The target was a DUF4145 domain-containing protein from Thermus.

Target sequence: MLYPQTGEAPPPHPDMPPAIRELYEEARGVLPASPRASAALLRVALEGLLEEAGNEKGSLADRLKRAHEEGKLTTQTYKLAGVLRLAGNAAAHYELWKIDPSQGQEDREMILALFEFLNEVTEELIAKPKRLEEMEQKLSRKLREEGP

Starting minibinder sequence: MRRRRRFLGFRPGERTAYRVFRFYIRRGFRNPPRFDERTLRRMAAVFGTVLGDPEKWFRIFKKHERELFRLVVRRLDERDIFRLFQKIMREARQ

Predicted starting complex, target first:
Amino acid sequence: MLYPQTGEAPPPHPDMPPAIRELYEEARGVLPASPRASAALLRVALEGLLEEAGNEKGSLADRLKRAHEEGKLTTQTYKLAGVLRLAGNAAAHYELWKIDPSQGQEDREMILALFEFLNEVTEELIAKPKRLEEMEQKLSRKLREEGP
Amino acid sequence: MRRRRRFLGFRPGERTAYRVFRFYIRRGFRNPPRFDERTLRRMAAVFGTVLGDPEKWFRIFKKHERELFRLVVRRLDERDIFRLFQKIMREARQ
């Protein structure tokens, strides 16, 4: 009897931008063979997500902190960034992109959490603002139609 | 749709490097000013993670900066992206 693979990386958020989705999907496909390659792809995708949201300055850690300080990322999501060693460390930003290869099993669980993190970031930086903008447009149109 | 063609002949680390290289080049097609020294450092970090020696990769990317910029500005095709990648990989082995 065949079952779905346990611990399989989740699919990309439906609102994930196409170019970033390509990296995310490649990361899903390569994860069984190379957790390091998967993690590297996800970090590139994460920087791309921040750029899509207009957050281009500084280290990855600075960019995540700024997104949180501006109210764009929830405190819970920002704490997850710290657990994933993506924030709260002022070391060289190249170190934030590395996964320790000596921690194979732990690397897989950490990398699965990184997939979930990218989907949460997509929801908060891309999907939620889009939905709020759409709601505002609908309400503005409705109010104008009911006008004086 | 059984695999009769080889996927570029890359080892896994080289495939990841190529995907990231291609991603940044194509991002540059949409917005050439974004293809800058920061991009070279980001590519070097990934290449270093999957192939080792990020400083080596940054030096190589800087050496080929004009070729990389030309590729981006002129929006050369996928074959040109692959060819420059192969040139870079050959140089790294020396």

All structures and binding outcomes described here came from computational prediction, and none was measured in the laboratory.

## Trial 1

In the starting binder, the first baseline, Arg41Thr/Ala45Met/Val46His was predicted to be unfavorable to binding. In binder helix 3, Arg41 had rested against target Tyr94, Ala45 against Tyr94 and Trp97, and Val46 had grazed Ala40 and Val44. The variant could not be placed reliably, but its larger side chains at 45 and 46 may have crowded this surface.

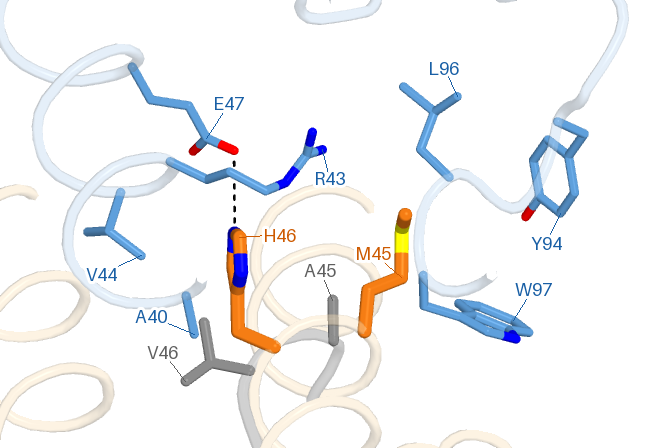
Val46His and Ala45Met near target Val44, Tyr94 and Trp97, with old side chains in gray, new ones in orange and target residues in blue. Each close-up shows one of several predicted models, with close polar atoms joined by dashes; some don't hold up in repeat predictions, and the text doesn't count them.

## Trial 2

Val20Trp/Arg22His/Tyr24Met pushed predicted binding sharply downward. In binder helix 2, Val20 and Tyr24 had both contacted target Val44, while Arg22 had only brushed target Glu22. No dependable binding geometry emerged, possibly because tryptophan needed much more room than valine.

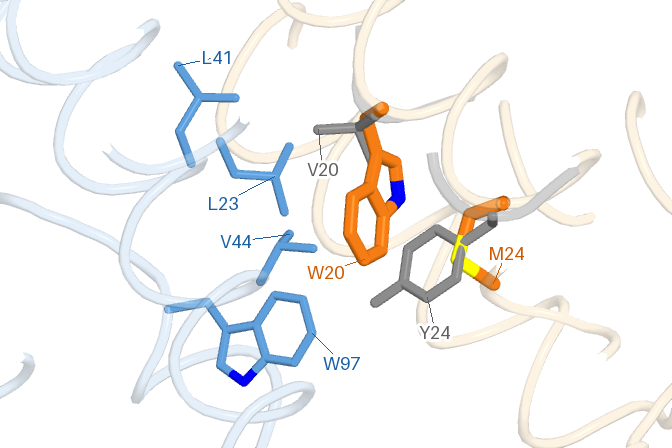
Val20Trp and Tyr24Met, superimposed on the baseline pose, near target Leu23, Leu41 and Val44.

## Trial 3

Arg15Tyr/Arg19His produced looser predicted binding than the baseline. Both helix 2 arginines had formed salt bridges with target Glu26. The variant's position was uncertain, but neither tyrosine nor a mostly uncharged histidine would be expected to preserve that ionic pairing.

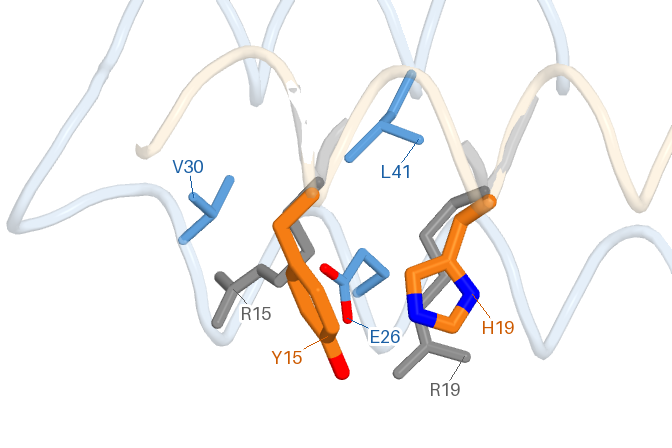
Arg19His and Arg15Tyr, superimposed on the baseline pose, near target Glu26 and Val30.

## Trial 4

Computationally, the binder carrying Val20Pro/Asn31Arg/Arg42Lys bound far more favorably than the baseline, and replaced it. Whereas Val20 had contacted target Val44, Pro20 lay against Leu23 and Leu41. Its compact, nonpolar ring may have suited these leucines, although proline usually strains a helix.

Binder loop residue 31 had no persistent contact before or after. Lys42, like the arginine it replaced, paired with target Glu47 while lying near the similarly charged Arg63. Binder Arg15 lost its bridge to Glu26, and Ala45 its close contact with Tyr94. The gain could not be assigned to one substitution.

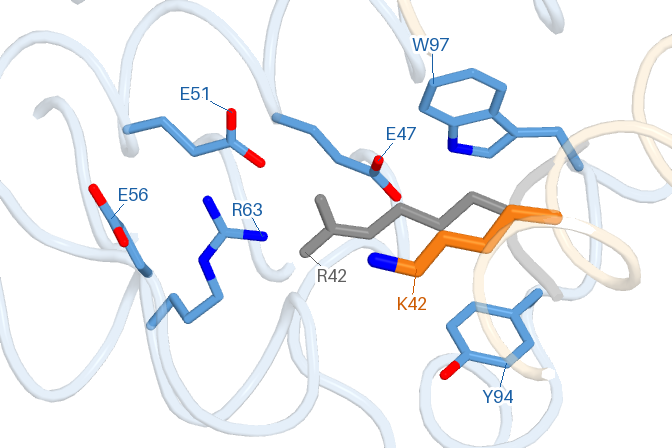
Arg42Lys near target Glu47 and Arg63.

## Trial 5

The predicted affinity of the Phe23Tyr/Tyr24Arg variant was much lower than that of the baseline. Binder Phe23 had sat against target Leu23, Val44 and Gly48, and Tyr24 had contacted Val44 and hydrogen-bonded to Glu47. The modelled complex was unreliable, but a hydroxyl and a positive charge may have been poorly accommodated on this largely hydrophobic patch.

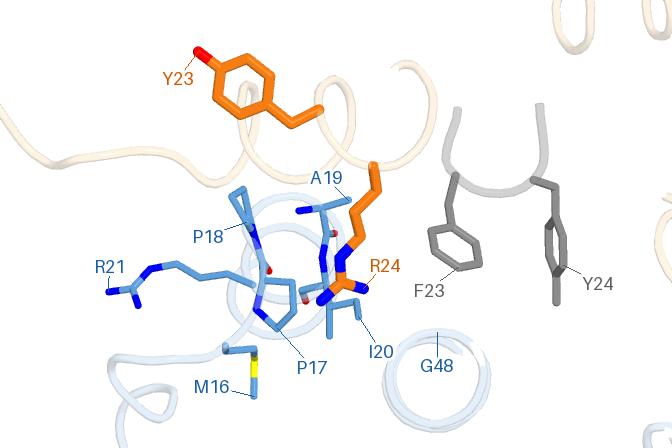
Phe23Tyr and Tyr24Arg, superimposed on the baseline pose, near target Ala19, Ile20 and Gly48.

## Trial 6

Adding Arg19Lys/Phe23Leu/Val46Ala was expected to make binding much weaker, and the variant found no well-defined position. Binder Arg19 had paired with target Glu26, Phe23 had covered Leu23, Val44 and Gly48, and Val46 had only skimmed Val44. Because lysine retained the charge and the Val46 contact was marginal, loss of the broad aromatic ring was the likeliest cause.

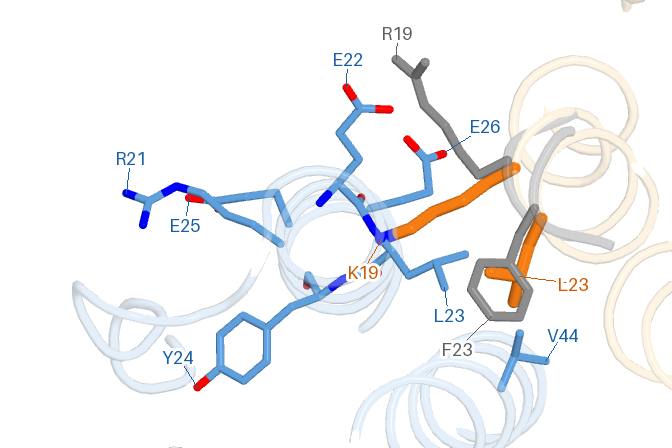
Phe23Leu and Arg19Lys, superimposed on the baseline pose, near target Leu23, Glu26 and Val44.

## Trial 7

Placed in the baseline, Pro20Trp/Arg38Leu/Thr49Trp seemed highly unfavorable to predicted binding. Binder Pro20 had contacted target Leu23 and Leu41. In helix 3, Thr49 had lain against target Arg36 and Ala40, and Arg38 had grazed Gly58. No trustworthy arrangement was obtained, perhaps because the tryptophans were too bulky for sites that had held small residues.

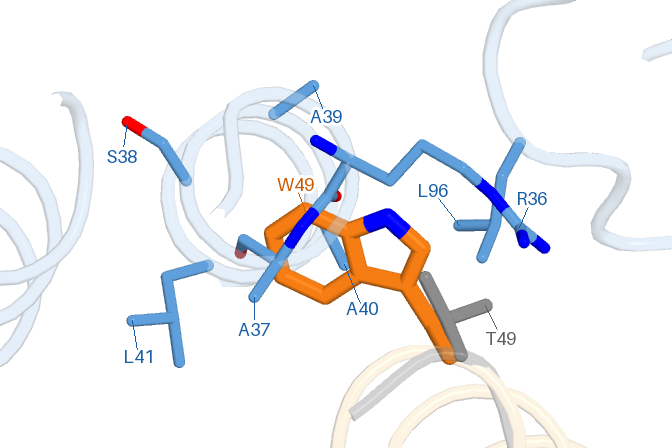
Thr49Trp, superimposed on the baseline pose, near target Arg36 and Ala40.

## Trial 8

Arg19His/Arg22Lys/Phe23Lys drove computed binding steeply downward. Binder Arg19 and Arg22 had formed salt bridges with target Glu26 and Glu22, respectively. The new contacts could not be determined, but lysine at 23 would have brought a charge to the nonpolar Leu23 and Val44 surface formerly covered by phenylalanine, a plausible cause of the decline.

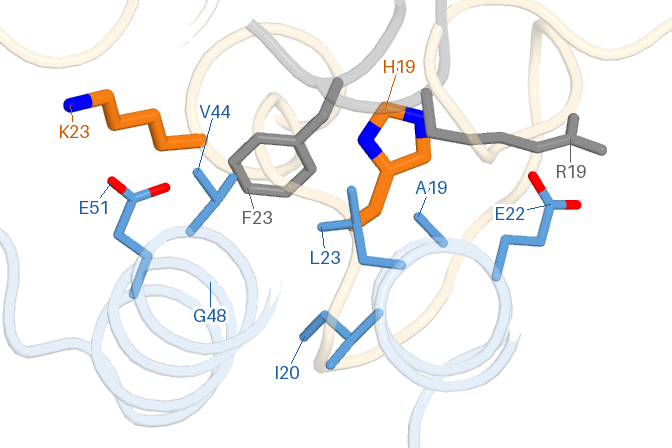
Phe23Lys and Arg19His, superimposed on the baseline pose, near target Glu22, Leu23 and Val44.

## Trial 9

Arg19Lys/Pro33Glu/Ala45Gly produced tighter predicted binding and became the baseline. Binder Lys19 kept both the packing and the salt bridge that arginine had made with target Glu26. Loop residue 33 remained without a lasting contact, and Gly45 gave up alanine's faint contact with Tyr94. Binder Arg31 gained a salt bridge to target Glu56, so the benefit may have come indirectly from a rearranged loop.

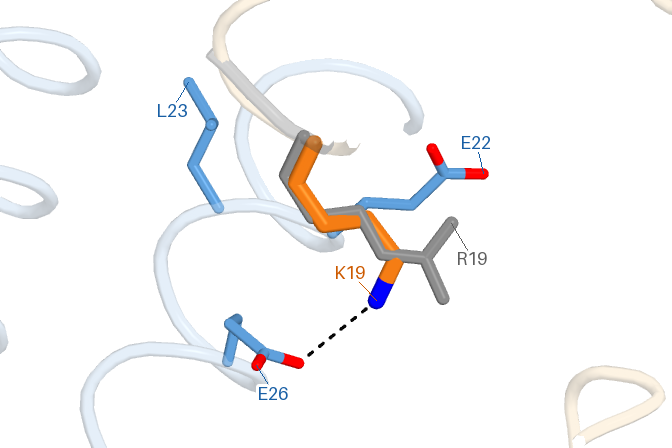
Arg19Lys near target Glu22, Leu23 and Glu26.

## Trial 10

In the model, the binder carrying Arg2His/Thr16Lys bound far less favorably than the baseline and lacked a reliable pose. Arg2, in helix 1, had made no sustained contact, whereas Thr16, in helix 2, had hydrogen-bonded to target Glu26 and nestled against Val30 and Leu41. A long, charged lysine probably fitted poorly among those hydrophobic residues.

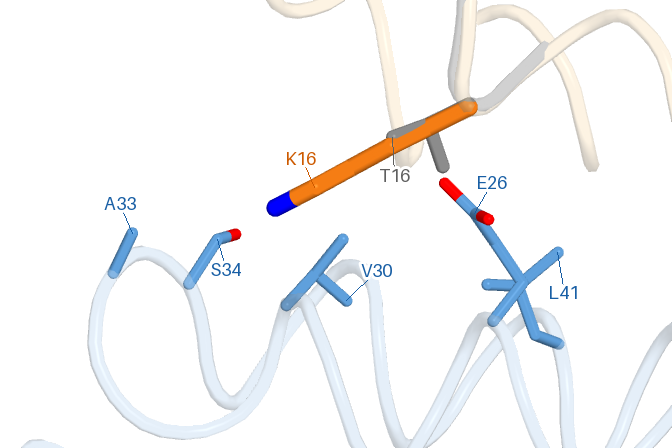
Thr16Lys, superimposed on the baseline pose, near target Glu26, Val30 and Leu41.

## Trial 11

Seemingly, the computed affinity of the Arg15Ser/Thr16Val/Phe23Trp variant was far below that of the baseline. Binder Arg15 had been only marginally in contact with target Glu26, and valine could not reproduce the Thr16 hydrogen bond to that residue. Tryptophan may have overfilled the Phe23 site at target Ala19, Leu23 and Val44, although the placement was too uncertain to show this.

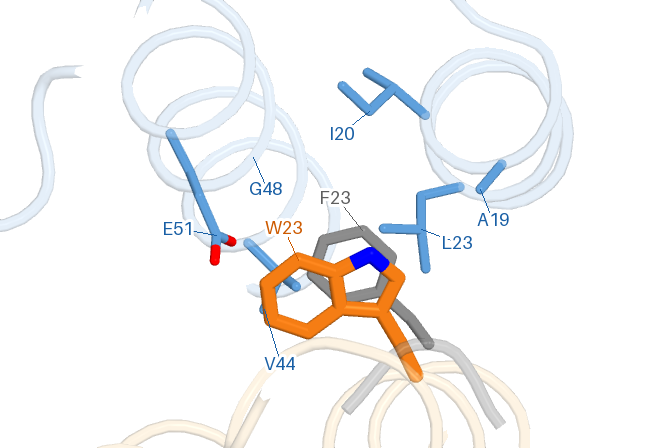
Phe23Trp near target Ala19, Leu23 and Val44.

## Trial 12

Adding Pro20Met/Tyr24His/Arg27Lys was predicted to weaken binding greatly. Binder Met20 contacted target Ala40 and Leu41 in place of proline's Leu23 and Leu41. His24 still met Val44, Lys27 retained the packing and salt bridge with target Glu51, and Arg15 regained its bridge to Glu26. These modest changes did not explain so large a loss, though a poorer fit at 20 or 24 may have contributed.

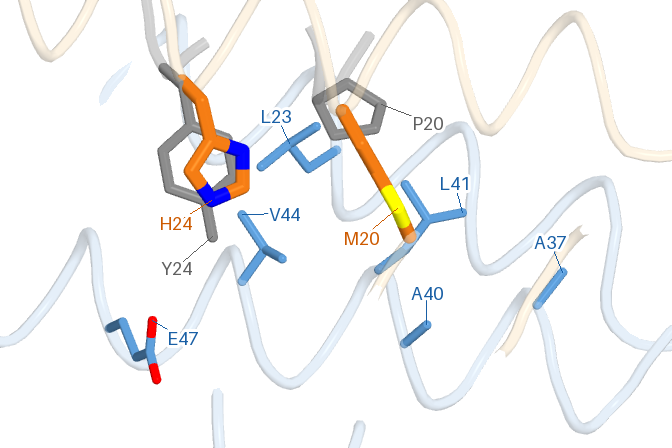
Pro20Met and Tyr24His near target Leu23, Ala40, Leu41 and Val44.

## Trial 13

Gly13Glu/Val50Ile appeared favorable to predicted binding and was carried into the baseline. Binder residue 13 had no stable target contact in either form, and Ile50 rested on target Ala37 as valine had. The contacts therefore left the gain unexplained. Isoleucine may have filled the space more completely, or replacing glycine may have steadied helix 2.

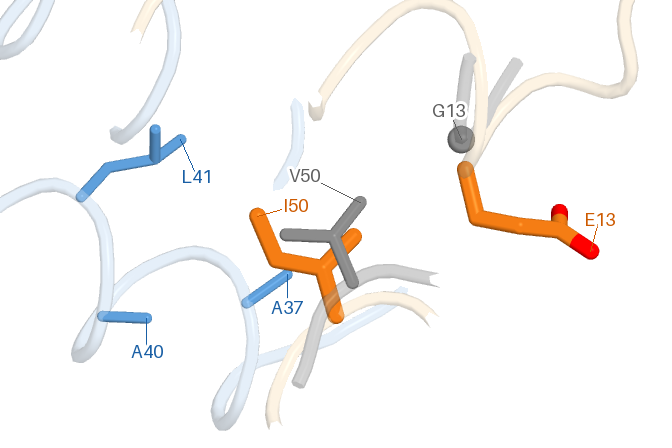
Val50Ile and Gly13Glu, with target Ala37, Ala40 and Leu41.

## Trial 14

Glu55Thr/Phe58Ile left predicted binding essentially where it was, and the baseline was retained. Both original residues, in binder helix 4, had lain against target Tyr94, with Glu55 also forming a hydrogen bond to it. Neither replacement maintained contact, suggesting that this interaction was dispensable.

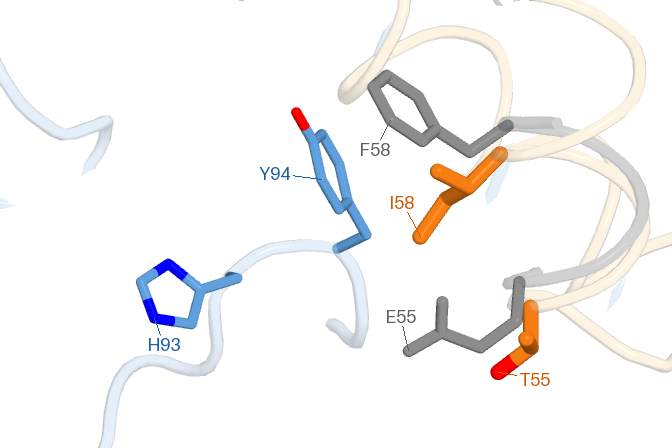
Glu55Thr and Phe58Ile near target His93 and Tyr94.

## Trial 15

Thr16Ala/Lys19Ser produced tighter computed binding and became the baseline. Binder Ala16 kept the contact with target Val30 but lost threonine's hydrogen bond to Glu26. Ser19 stayed against Glu26, with a hydrogen bond replacing the salt bridge. Binder Pro12 and Glu13 newly reached target Ala33 and Ser34, respectively, while binder Arg34 no longer lay flush with Glu56. The smaller side chains may have let the start of helix 2 settle closer to the target.

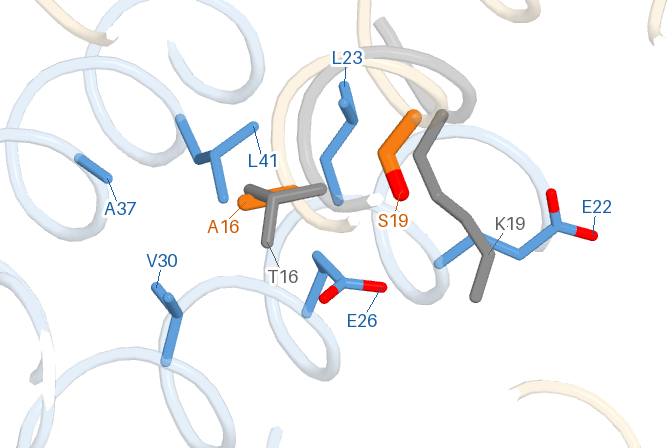
Thr16Ala and Lys19Ser near target Glu26 and Val30.

## Trial 16

Computationally, the binder carrying Val46Ala/Thr49Gln/Leu76Glu bound comparably to the baseline, which was kept. Binder Ala46 only brushed target Ala40 and Val44, whereas valine had sat firmly against Val44. Gln49 preserved the Ala40 contact and met target Arg36 through a backbone hydrogen bond instead of packing. Loop residue 76 stayed out of steady contact, and binder Ser19 lost its hydrogen bond to Glu26. These changes were apparently minor or offset one another.

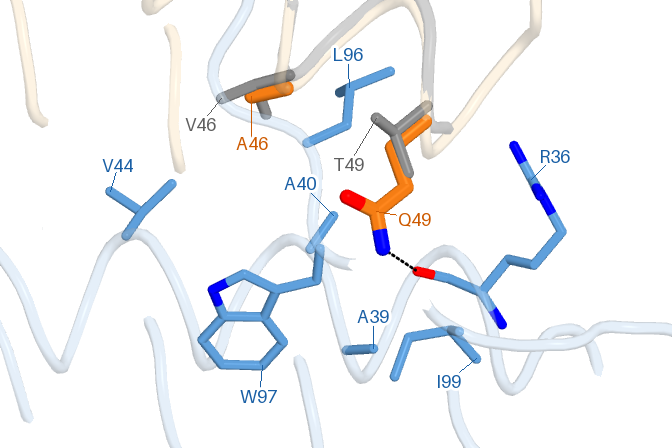
Thr49Gln and Val46Ala near target Arg36, Ala40 and Val44.

## Trial 17

The predicted affinity of the Ala16Phe/Arg22Tyr/Arg41Glu variant was much lower than that of the baseline. Binder Phe16 extended beyond target Val30 to Ala33, Ser34 and Ala37, but Pro12 and Glu13 lost their contacts, suggesting that the ring propped the helix away. Binder Tyr22 forfeited the salt bridge to target Glu22, and residue 41 had no consistent contact in either form.

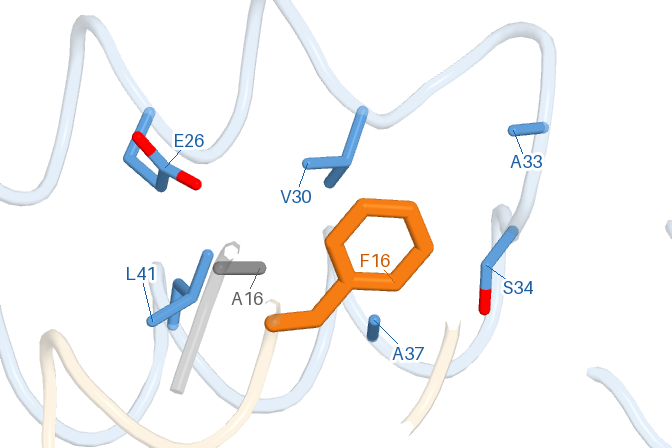
Ala16Phe near target Val30, Ala33, Ser34 and Ala37.

## Final design and target preferences

The best design was that of trial 15, predicted to bind far better than the starting binder. It carried Gly13Glu/Thr16Ala/Arg19Ser/Val20Pro/Asn31Arg/Pro33Glu/Arg42Lys/Ala45Gly/Val50Ile.

Final sequence: MRRRRRFLGFRPEERAAYSPFRFYIRRGFRRPERFDERTLRKMAGVFGTILGDPEKWFRIFKKHERELFRLVVRRLDERDIFRLFQKIMREARQ

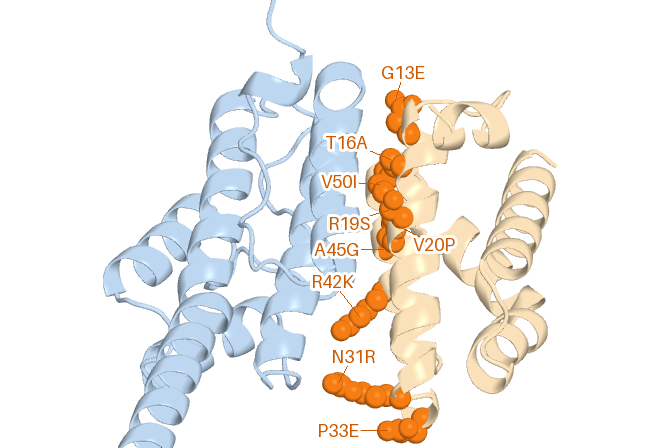
The final complex, with the target in pale blue, the binder in pale orange and side chains differing from the start as orange spheres.

Because substitutions were always made in groups, preferences at single positions remained inferences. The predictions favored a close hydrophobic fit between binder helix 2 and the target's helices. Phe23 covered target Ala19, Ile20, Leu23 and Val44, and Tyr24 also met Val44; every variant altering either was predicted to bind much worse. Small side chains were favored alongside them: Ala16 against target Val30, Pro20 against Leu23 and Leu41, and Ser19 hydrogen-bonded to Glu26. In binder helix 3, aliphatic Ile50 suited target Ala37 and Ala40, while position 46 tolerated valine or alanine, and 49 threonine or glutamine.

Around this core, the favored design placed positive charges opposite target glutamates: Arg22 with Glu22, Arg27 with Glu51, and Arg31 and Arg34 with Glu56. Neither a salt bridge to Glu26 nor contact with Tyr94 appeared necessary. The predictions argued against bulky residues at binder positions 16 and 20, tryptophan at 49, and replacement of Phe23 with a smaller, larger or more polar side chain.